# Fitting a helical minibinder to a flavohemoprotein

A glutamate projects from one helix of the Ktedonobacterales flavohemoprotein, placing a negative charge beside a stretch of glycines and hydrophobic residues. Neighbouring tyrosines border this site on one side, and a helix bearing acidic and polar side chains borders it on another. A 70-residue minibinder lays its first helix across this surface.

Target sequence: MNIALLKESFNMIAPRKEEFAHSFYERLFSYYPQTKHLFAQTDMRRQESSLMATLAVVVAGVERGDSLVPTLNTLGKRHSHYGAAPEHYPLVGGVLLETFHEYLGSQFTPAMQDAWSNAFELISNQMIEGTQKLN

Starting binder sequence: SLVMKAGRYLALFDIHLKKAKTPAEARRAFEEALGYIRAILAKIRDPRDRRRVRRILRRARRMLEEWLRR

Modelled complex:
Amino acid sequence: MNIALLKESFNMIAPRKEEFAHSFYERLFSYYPQTKHLFAQTDMRRQESSLMATLAVVVAGVERGDSLVPTLNTLGKRHSHYGAAPEHYPLVGGVLLETFHEYLGSQFTPAMQDAWSNAFELISNQMIEGTQKLN
Amino acid sequence: SLVMKAGRYLALFDIHLKKAKTPAEARRAFEEALGYIRAILAKIRDPRDRRRVRRILRRARRMLEEWLRR
Repeated sequence: MNIALLKESFNMIAPRKEEFAHSFYERLFSYYPQTKHLFAQTDMRRQESSLMATLAVVVAGVERGDSLVPTLNTLGKRHSHYGAAPEHYPLVGGVLLETFHEYLGSQFTPAMQDAWSNAFELISNQMIEGTQKLN
Repeated sequence: SLVMKAGRYLALFDIHLKKAKTPAEARRAFEEALGYIRAILAKIRDPRDRRRVRRILRRARRMLEEWLRR
């Protein structure tokens, strides 16, 4: 996982993080309406903040070499009560990458895209584990 | 998993096709997705997972073909 690319691209969106998170969920529901039911009982302002906190945790944890598993499981448990299905996570990942493209334009390089794709694999696996433990 | 990673690039390709206005844009999006998904396929050892990613590649090609017919 390329720490420098994650940090660089995250720092570029950080001044507009609330707008970025809002736009991500707007795009997700617009492109993939079937994902809406995962968030039917969700406070979306809180969910948007949770997304940005999760991305920040991943960047910080990768930078320090820390185990992210306990932190991501706790975060996933708090925000993934809604029975997220594994088939939805690739769609979520695609929309996340597209939102980076929209906000960073040409500054979002293919290398940055690959770095976030790998980071999202870690995030989604841990959030799925957190959701399954609630059942 | 590498299969889920390939699925993410298929979803990104789908979004880029939804936005494409010209055949050149659609083909460019396809070539980018193809590059990422083939690199993933090269890393997979499990024959079942390789078949799943090959199906994703075939789906990407069909999506381009369908877009071009419009």

All structures and binding effects described here come from a structure prediction model, so they are plausible estimates rather than measurements. Each design edits the parent, meaning the best binder so far, and edited residues always belong to the binder.

## Design 1: M4->Q/A11->M

In the starting binder, M4 only grazes the target around P90 and I128, while A11 rests against target L91 and hydrogen-bonds through its backbone to target Y32. In the computational screen, M4->Q/A11->M is predicted to weaken binding. No reliable bound arrangement emerges. Methionine may be too large for the space alanine occupies, although the polar glutamine could also contribute.

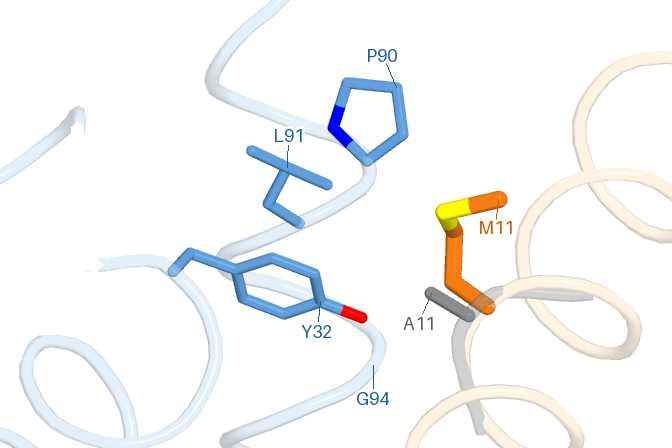
A11->M is shown near target Y32, P90, L91 and G94, with the old side chain gray, the new one orange and target residues blue. The close-ups each come from a single predicted structure, whose polar contacts are dashed; the text follows the consensus of the predictions, so the two can differ.

## Design 2: L12->Q

Binder L12 lies against target L97 and E98, the projecting glutamate. With L12->Q included, the binder is expected to underperform the parent. Its position on the target becomes uncertain. A likely reason is that an amide needs hydrogen-bond partners and makes a poor substitute for leucine against a hydrocarbon surface.

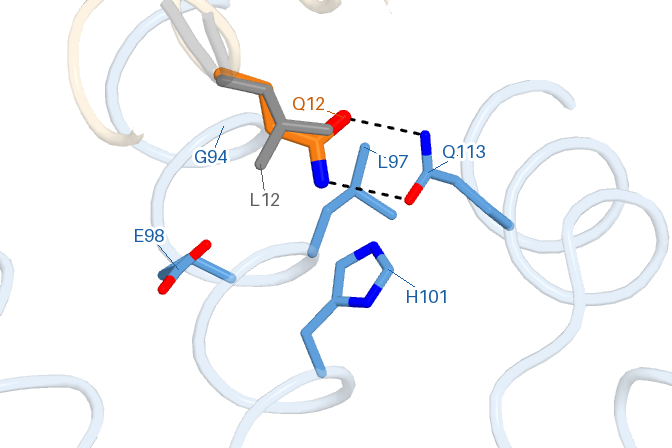
L12->Q is shown with target G94, L97, E98, H101 and Q113.

## Design 3: H16->R/K18->R

Binder H16 hydrogen-bonds to target E98, and binder K18 leans on target Y31. When H16->R/K18->R is introduced into the parent, predicted binding improves. R16 forms a salt bridge with E98 and lies against target H101, hydrogen-bonding to it as well. R18 retains the Y31 contact and adds a hydrogen bond to that residue's backbone. Arginine's reach and its broad hydrogen-donating tip plausibly help at both positions, though their contributions cannot be separated. Both edits are carried forward.

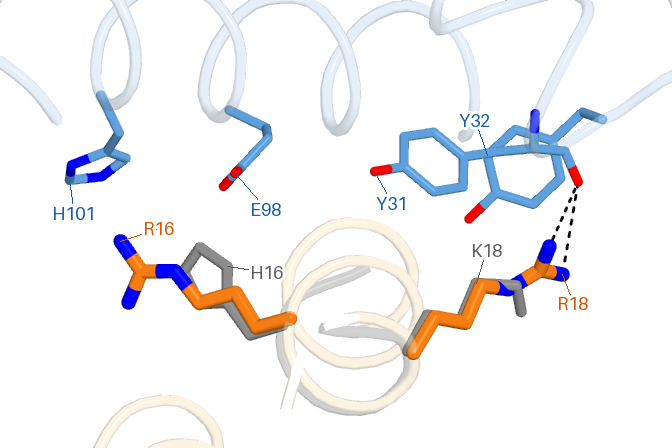
H16->R/K18->R is shown with target Y31, Y32, E98 and H101.

## Design 4: M4->F/R18->Q

In the new parent, M4 sits against target Y89 and P90, while R18 touches target Y31 and bonds to its backbone. The binder with M4->F/R18->Q is a weaker predicted hit than the parent. F4 meets target I128 instead, and Q18 still touches Y31 but lacks the hydrogen bond. Either the shifted packing or glutamine's shorter reach could account for the decline.

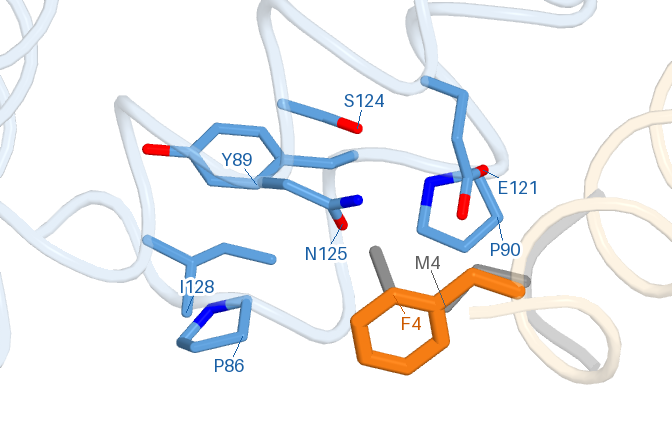
M4->F is shown among target residues including Y89, P90 and I128.

## Design 5: A24->E/R38->E

A24 and R38 lie on the binder's second helix, and neither makes a lasting contact with the target. The screen predicts that A24->E/R38->E strengthens binding. The glutamates do not engage the target either, so contacts do not explain the gain. Reducing the binder's considerable positive charge might favor its fold, but that is conjecture. Both edits join the parent.

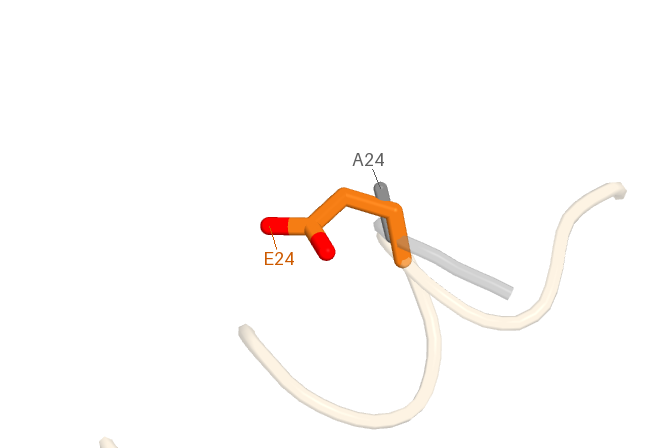
A24->E is shown with no target residue near enough to draw.

## Design 6: R18->H

Binder R18 lies along target Y31 and donates a hydrogen bond to its backbone. As long as it carries R18->H, the binder is expected to fall far short of the parent. The model cannot place it with confidence. Histidine is shorter, stiffer and usually neutral, so it probably cannot reproduce arginine's hold on this edge of the site.

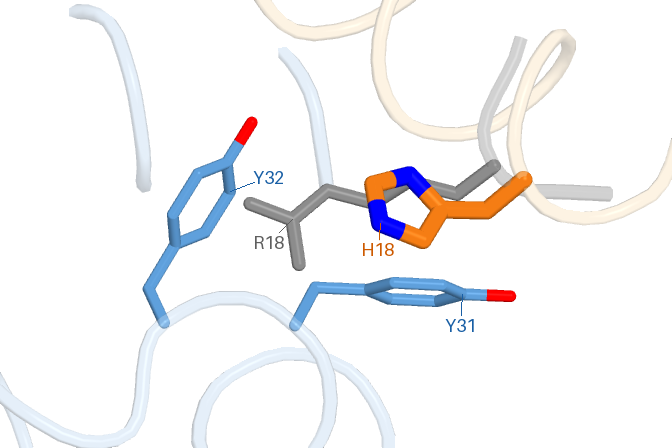
R18->H is shown beside target Y31 and Y32.

## Design 7: Y9->W/L12->F

Binder Y9 contacts target L97 and Q113, while L12, one helical turn along, contacts target L97 and E98. When Y9->W/L12->F enters the parent, modelled binding is greatly weakened. No dependable complex is available to inspect. Enlarging neighbouring side chains that both face L97 may crowd the helix away from the surface.

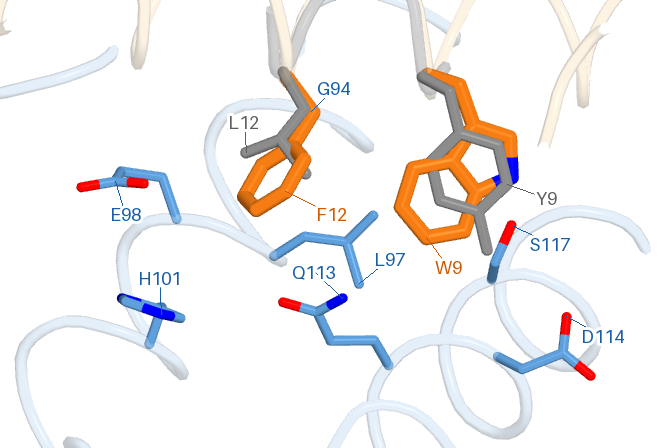
Y9->W/L12->F is shown with target residues including L97, E98, Q113 and S117.

## Design 8: I15->V/T22->D

Binder I15 nestles among target Y31, Y32, V95 and E98, whereas T22 sits in a binder loop without a persistent target partner. The binder with I15->V/T22->D is computed to be a weaker hit than the parent. V15 loses V95 but keeps its other neighbours, and D22 remains unengaged. Valine's missing carbon probably leaves the hydrophobic patch underfilled, though an effect of the loop edit cannot be excluded.

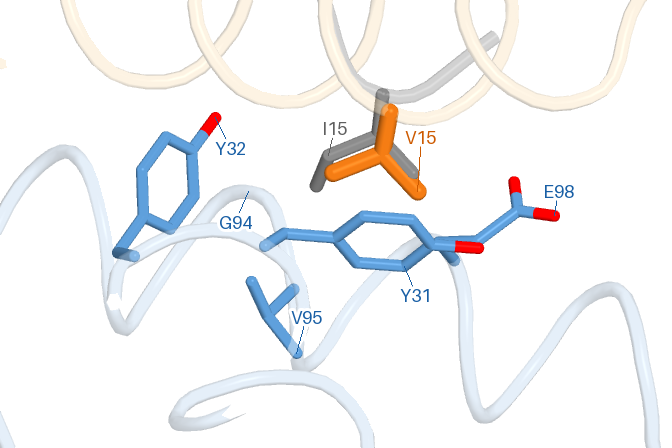
I15->V is shown with target Y31, Y32, G94, V95 and E98.

## Design 9: K5->R

Binder K5 forms a salt bridge with target D114 and a hydrogen bond with target N118. In the screen, K5->R is predicted to weaken binding sharply. The binder no longer has a well-defined placement. Because the charge is preserved, shape is the likely cause: lysine's compact amine may fit between these partners where arginine's wide, flat group cannot.

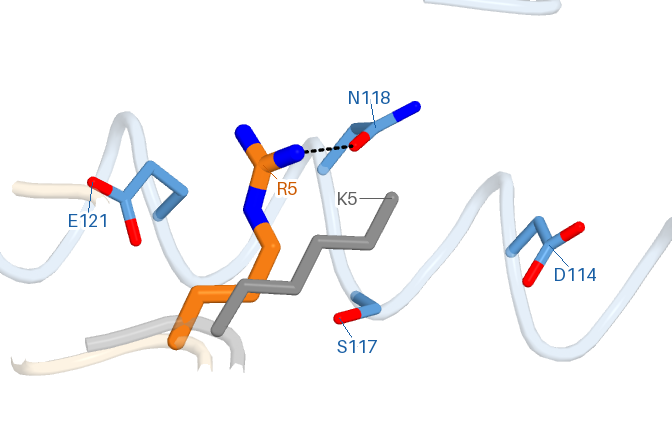
K5->R is shown with target D114, S117, N118 and E121.

## Design 10: R8->K/L12->I

Binder R8 stretches over target P90, G93 and F120, hydrogen-bonds to S117 and forms a salt bridge with E121. Binder L12 covers target L97 and E98. With R8->K/L12->I in place, the binder is expected to trail the parent by a wide margin.

K8 keeps the S117 bonds but loses the salt bridge, and I12 touches target G94 and L97, leaving E98. Binder S1 gains a backbone bond to target N125, but Y9 parts from target Q113 and R16 from target H101. These scattered changes suggest that the helix shifts, which either edit could cause.

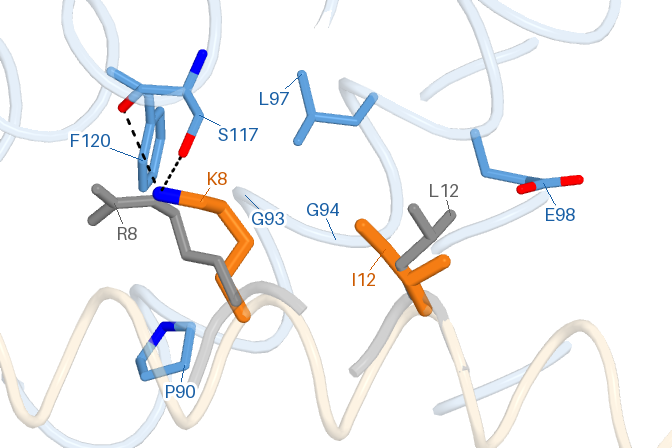
R8->K/L12->I is shown with target residues including G93, L97, E98 and S117.

## Design 11: K5->H/A11->L

In the parent, K5 pairs with target D114 and N118, and A11 sets its methyl group against target L91. Introducing K5->H/A11->L greatly reduces predicted binding. The resulting complex is too uncertain to assign contacts. Histidine probably cannot maintain the salt bridge, and leucine may overfill alanine's space. Either could be enough.

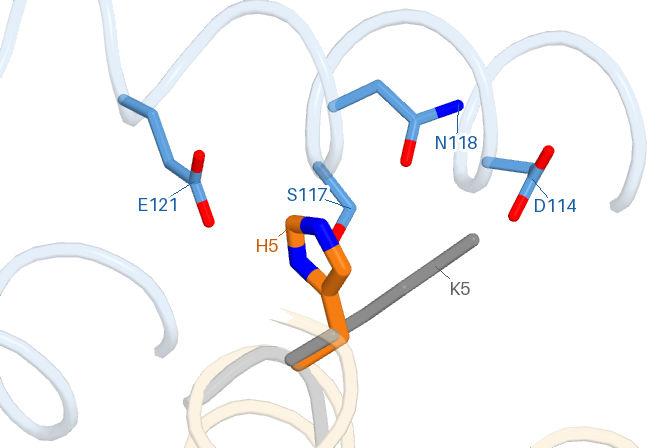
K5->H, laid onto the parent's pose, is shown with target D114, S117, N118 and E121.

## Design 12: D14->E/Y36->R

Binder D14 hydrogen-bonds to target Y32, while Y36 reaches from the binder's second helix to touch and hydrogen-bond to target Q113. The binder with D14->E/Y36->R is a much weaker predicted hit than the parent.

E14 preserves the Y32 bond, but R36 leaves Q113 for a salt bridge with target D114. Binder K5 loses its own bridge to D114, and binder Y9 loses Q113. Added contacts with target L97, N125 and I128 do not compensate. R36 may be competing with K5, so that the new salt bridge merely displaces an existing one.

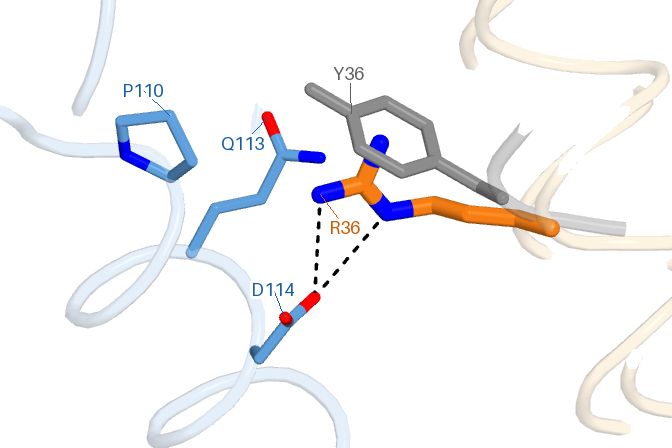
Y36->R is shown with target P110, Q113 and D114.

## Design 13: L12->F

Here L12->F is made alone, replacing the leucine that meets target L97 and E98. The screen predicts weaker binding. F12 keeps those neighbours and reaches target H101, while binder Y9 gains target S117. However, binder R16 loses its E98 salt bridge and its hold on H101, so the ring appears to take space that R16 needs. The steeper decline in design 7 suggests that Y9->W adds a cost there.

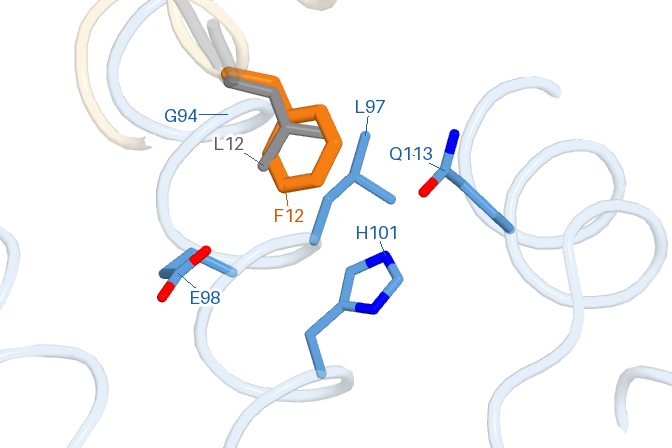
L12->F is shown with target G94, L97, E98, H101 and Q113.

## Design 14: R8->T

Binder R8 spans target P90, G93 and F120 and makes polar links to target S117 and E121. As long as R8->T is included, the binder is predicted to outbind the parent by a large margin.

T8 simply rests on G93. Elsewhere, the backbone of binder L2 gains a hydrogen bond to E121, and binder K5 and Y9 settle against S117. Since glycine has no side chain, a short residue opposite it may let the whole helix seat more snugly than arginine or lysine allows. A residue rich in contacts can thus still be worth replacing. T8 is carried forward.

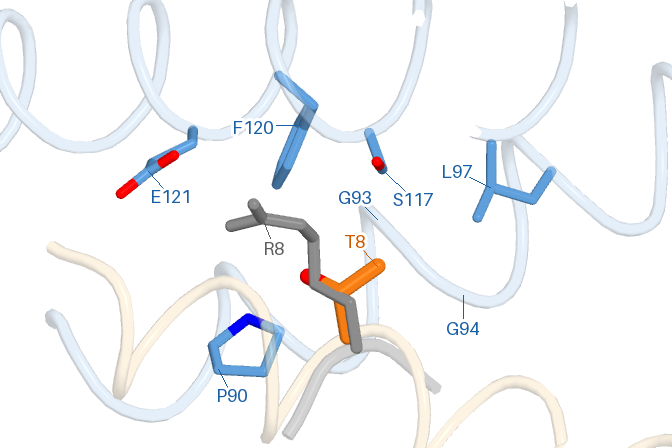
R8->T is shown with target residues including P90, G93, S117 and E121.

## Design 15: L12->N

In the updated parent, L12 still lies against target L97 and E98. When L12->N is introduced, computed binding drops steeply. N12 turns to target G94, touching it and hydrogen-bonding to its backbone, while binder R16 loses its grip on E98 and its bond to target H101. As with glutamine, a polar amide seems unable to replace leucine's hydrophobic packing.

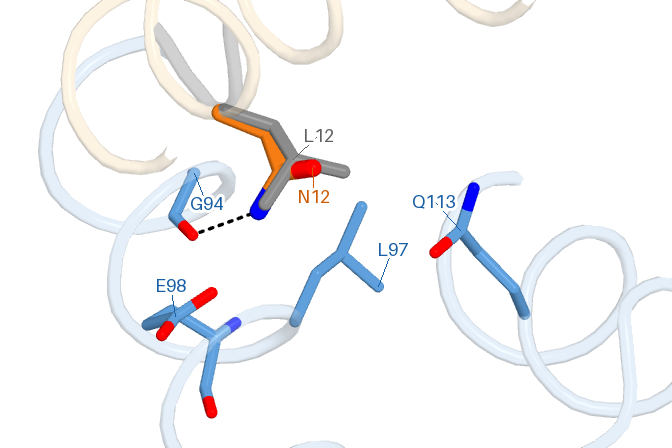
L12->N is shown with target G94, L97, E98 and Q113.

## Design 16: S1->D/M4->T

Binder S1 hydrogen-bonds through its backbone to target E121 and N125, and M4 rests on target Y89 and P90. The binder with S1->D/M4->T is modelled as a weaker hit than the parent. D1 keeps the backbone bonds, but T4 only brushes target P90, S124 and N125. Lost methionine packing is a plausible cause, as is placing an acid near E121.

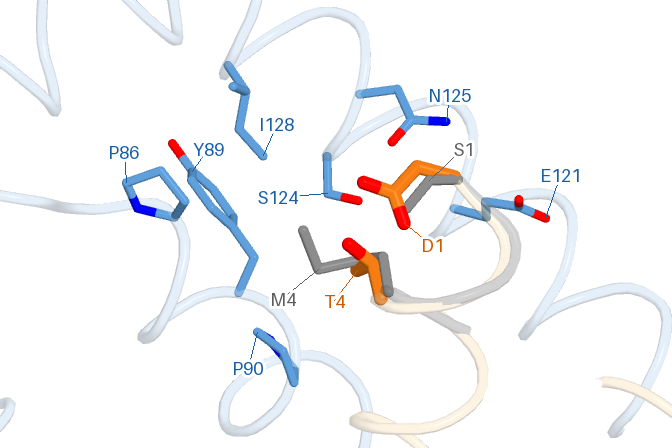
S1->D/M4->T is shown with target residues including Y89, P90, E121 and N125.

## Design 17: S1->K/K19->S

At opposite ends of the binder's first helix, S1 bonds to target E121 and N125, and K19 forms salt bridges with target E98 and E102. In the screen, S1->K/K19->S is predicted to weaken binding. K1 makes only glancing contact with its former partners, S19 merely skims target Y31, and binder R16 no longer lies against E98. The helix probably loosens at both ends, though the edits' shares are unknown.

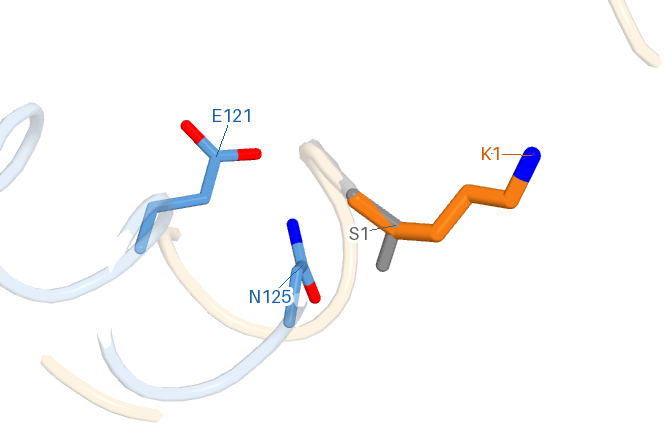
S1->K is shown beside target E121 and N125.

## Design 18: A11->L/D14->F

The binder's A11 backbone and D14 both hydrogen-bond to target Y32, and A11 also touches target L91. With A11->L/D14->F included, the binder is expected to perform far below the parent. The prediction settles on no convincing complex. Phenylalanine cannot supply aspartate's hydrogen bond, and extra bulk at position 11 may again obstruct close approach.

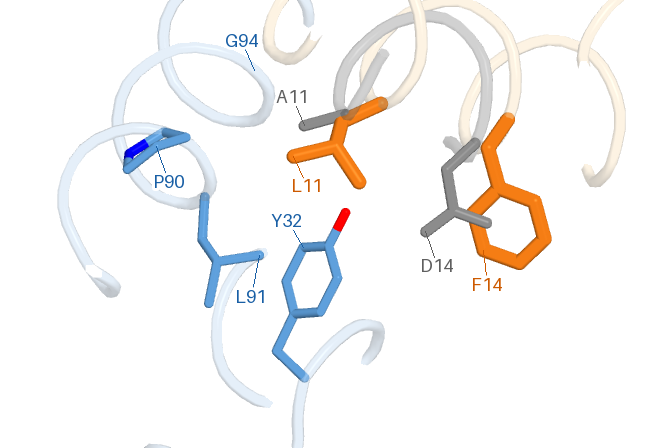
A11->L/D14->F is shown with target Y32, P90, L91 and G94.

## Design 19: A11->P/K19->F

Binder A11 sits mid-helix against target Y32 and L91, while K19 pairs with target E98 and E102. When A11->P/K19->F is introduced, predicted binding is severely weakened. The binding geometry is left unresolved. Proline lacks the backbone hydrogen a helix uses and may distort it, while phenylalanine offers the glutamates no complementary charge.

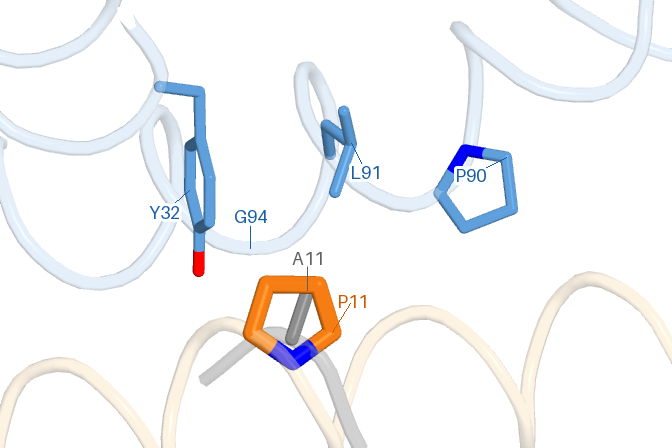
A11->P is shown with target Y32, P90, L91 and G94.

## What the target wants from a binder

The best binder is design 14, which combines R8->T/H16->R/K18->R/A24->E/R38->E. It has a confidently modelled interface and is predicted to bind far better than the starting design.

Final binder sequence: SLVMKAGTYLALFDIRLRKAKTPEEARRAFEEALGYIEAILAKIRDPRDRRRVRRILRRARRMLEEWLRR

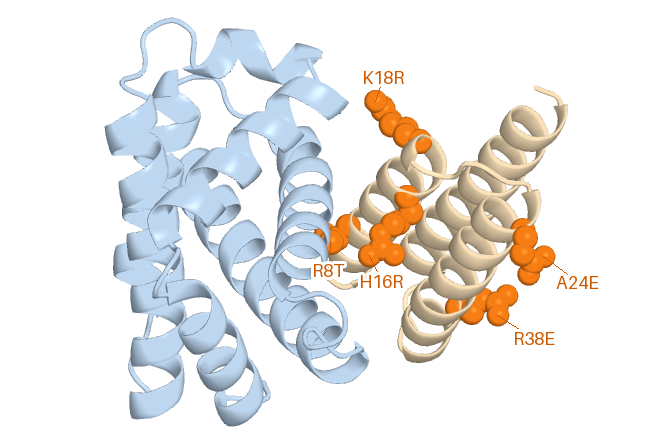
The final complex is shown with the target pale blue, the binder pale orange and side chains that differ from the start as orange spheres.

The predictions favor a helix with small side chains where it passes over target L91 and G93. Threonine at binder position 8 is the clearest case. Alanine appears preferable at 11, although every replacement there comes with another edit. Beside these, the favored residues are medium-sized and hydrophobic: L12 against target L97 and E98, and, on less direct evidence, I15 against target Y31, Y32 and V95, and M4 against target Y89 and P90.

Around this core, the predictions favor positive charges of particular shapes: K5 for target D114 and N118, R16 for target E98 and H101, K19 for target E98 and E102, and R18 for the backbone of target Y31. Binder D14 bonds to target Y32, binder Y9 and Y36 cover target Q113 and S117 between them, and the binder's N-terminal backbone engages target E121 and N125.

Single edits argue against amides or phenylalanine at binder position 12, arginine at 5 or 8, and histidine at 18. Paired edits also caution against bulk or proline at 11, removing the charge at 19, and placing a rival for target D114 at 36. Overall, the predictions favor side chains that leave room for their neighbours to engage the target.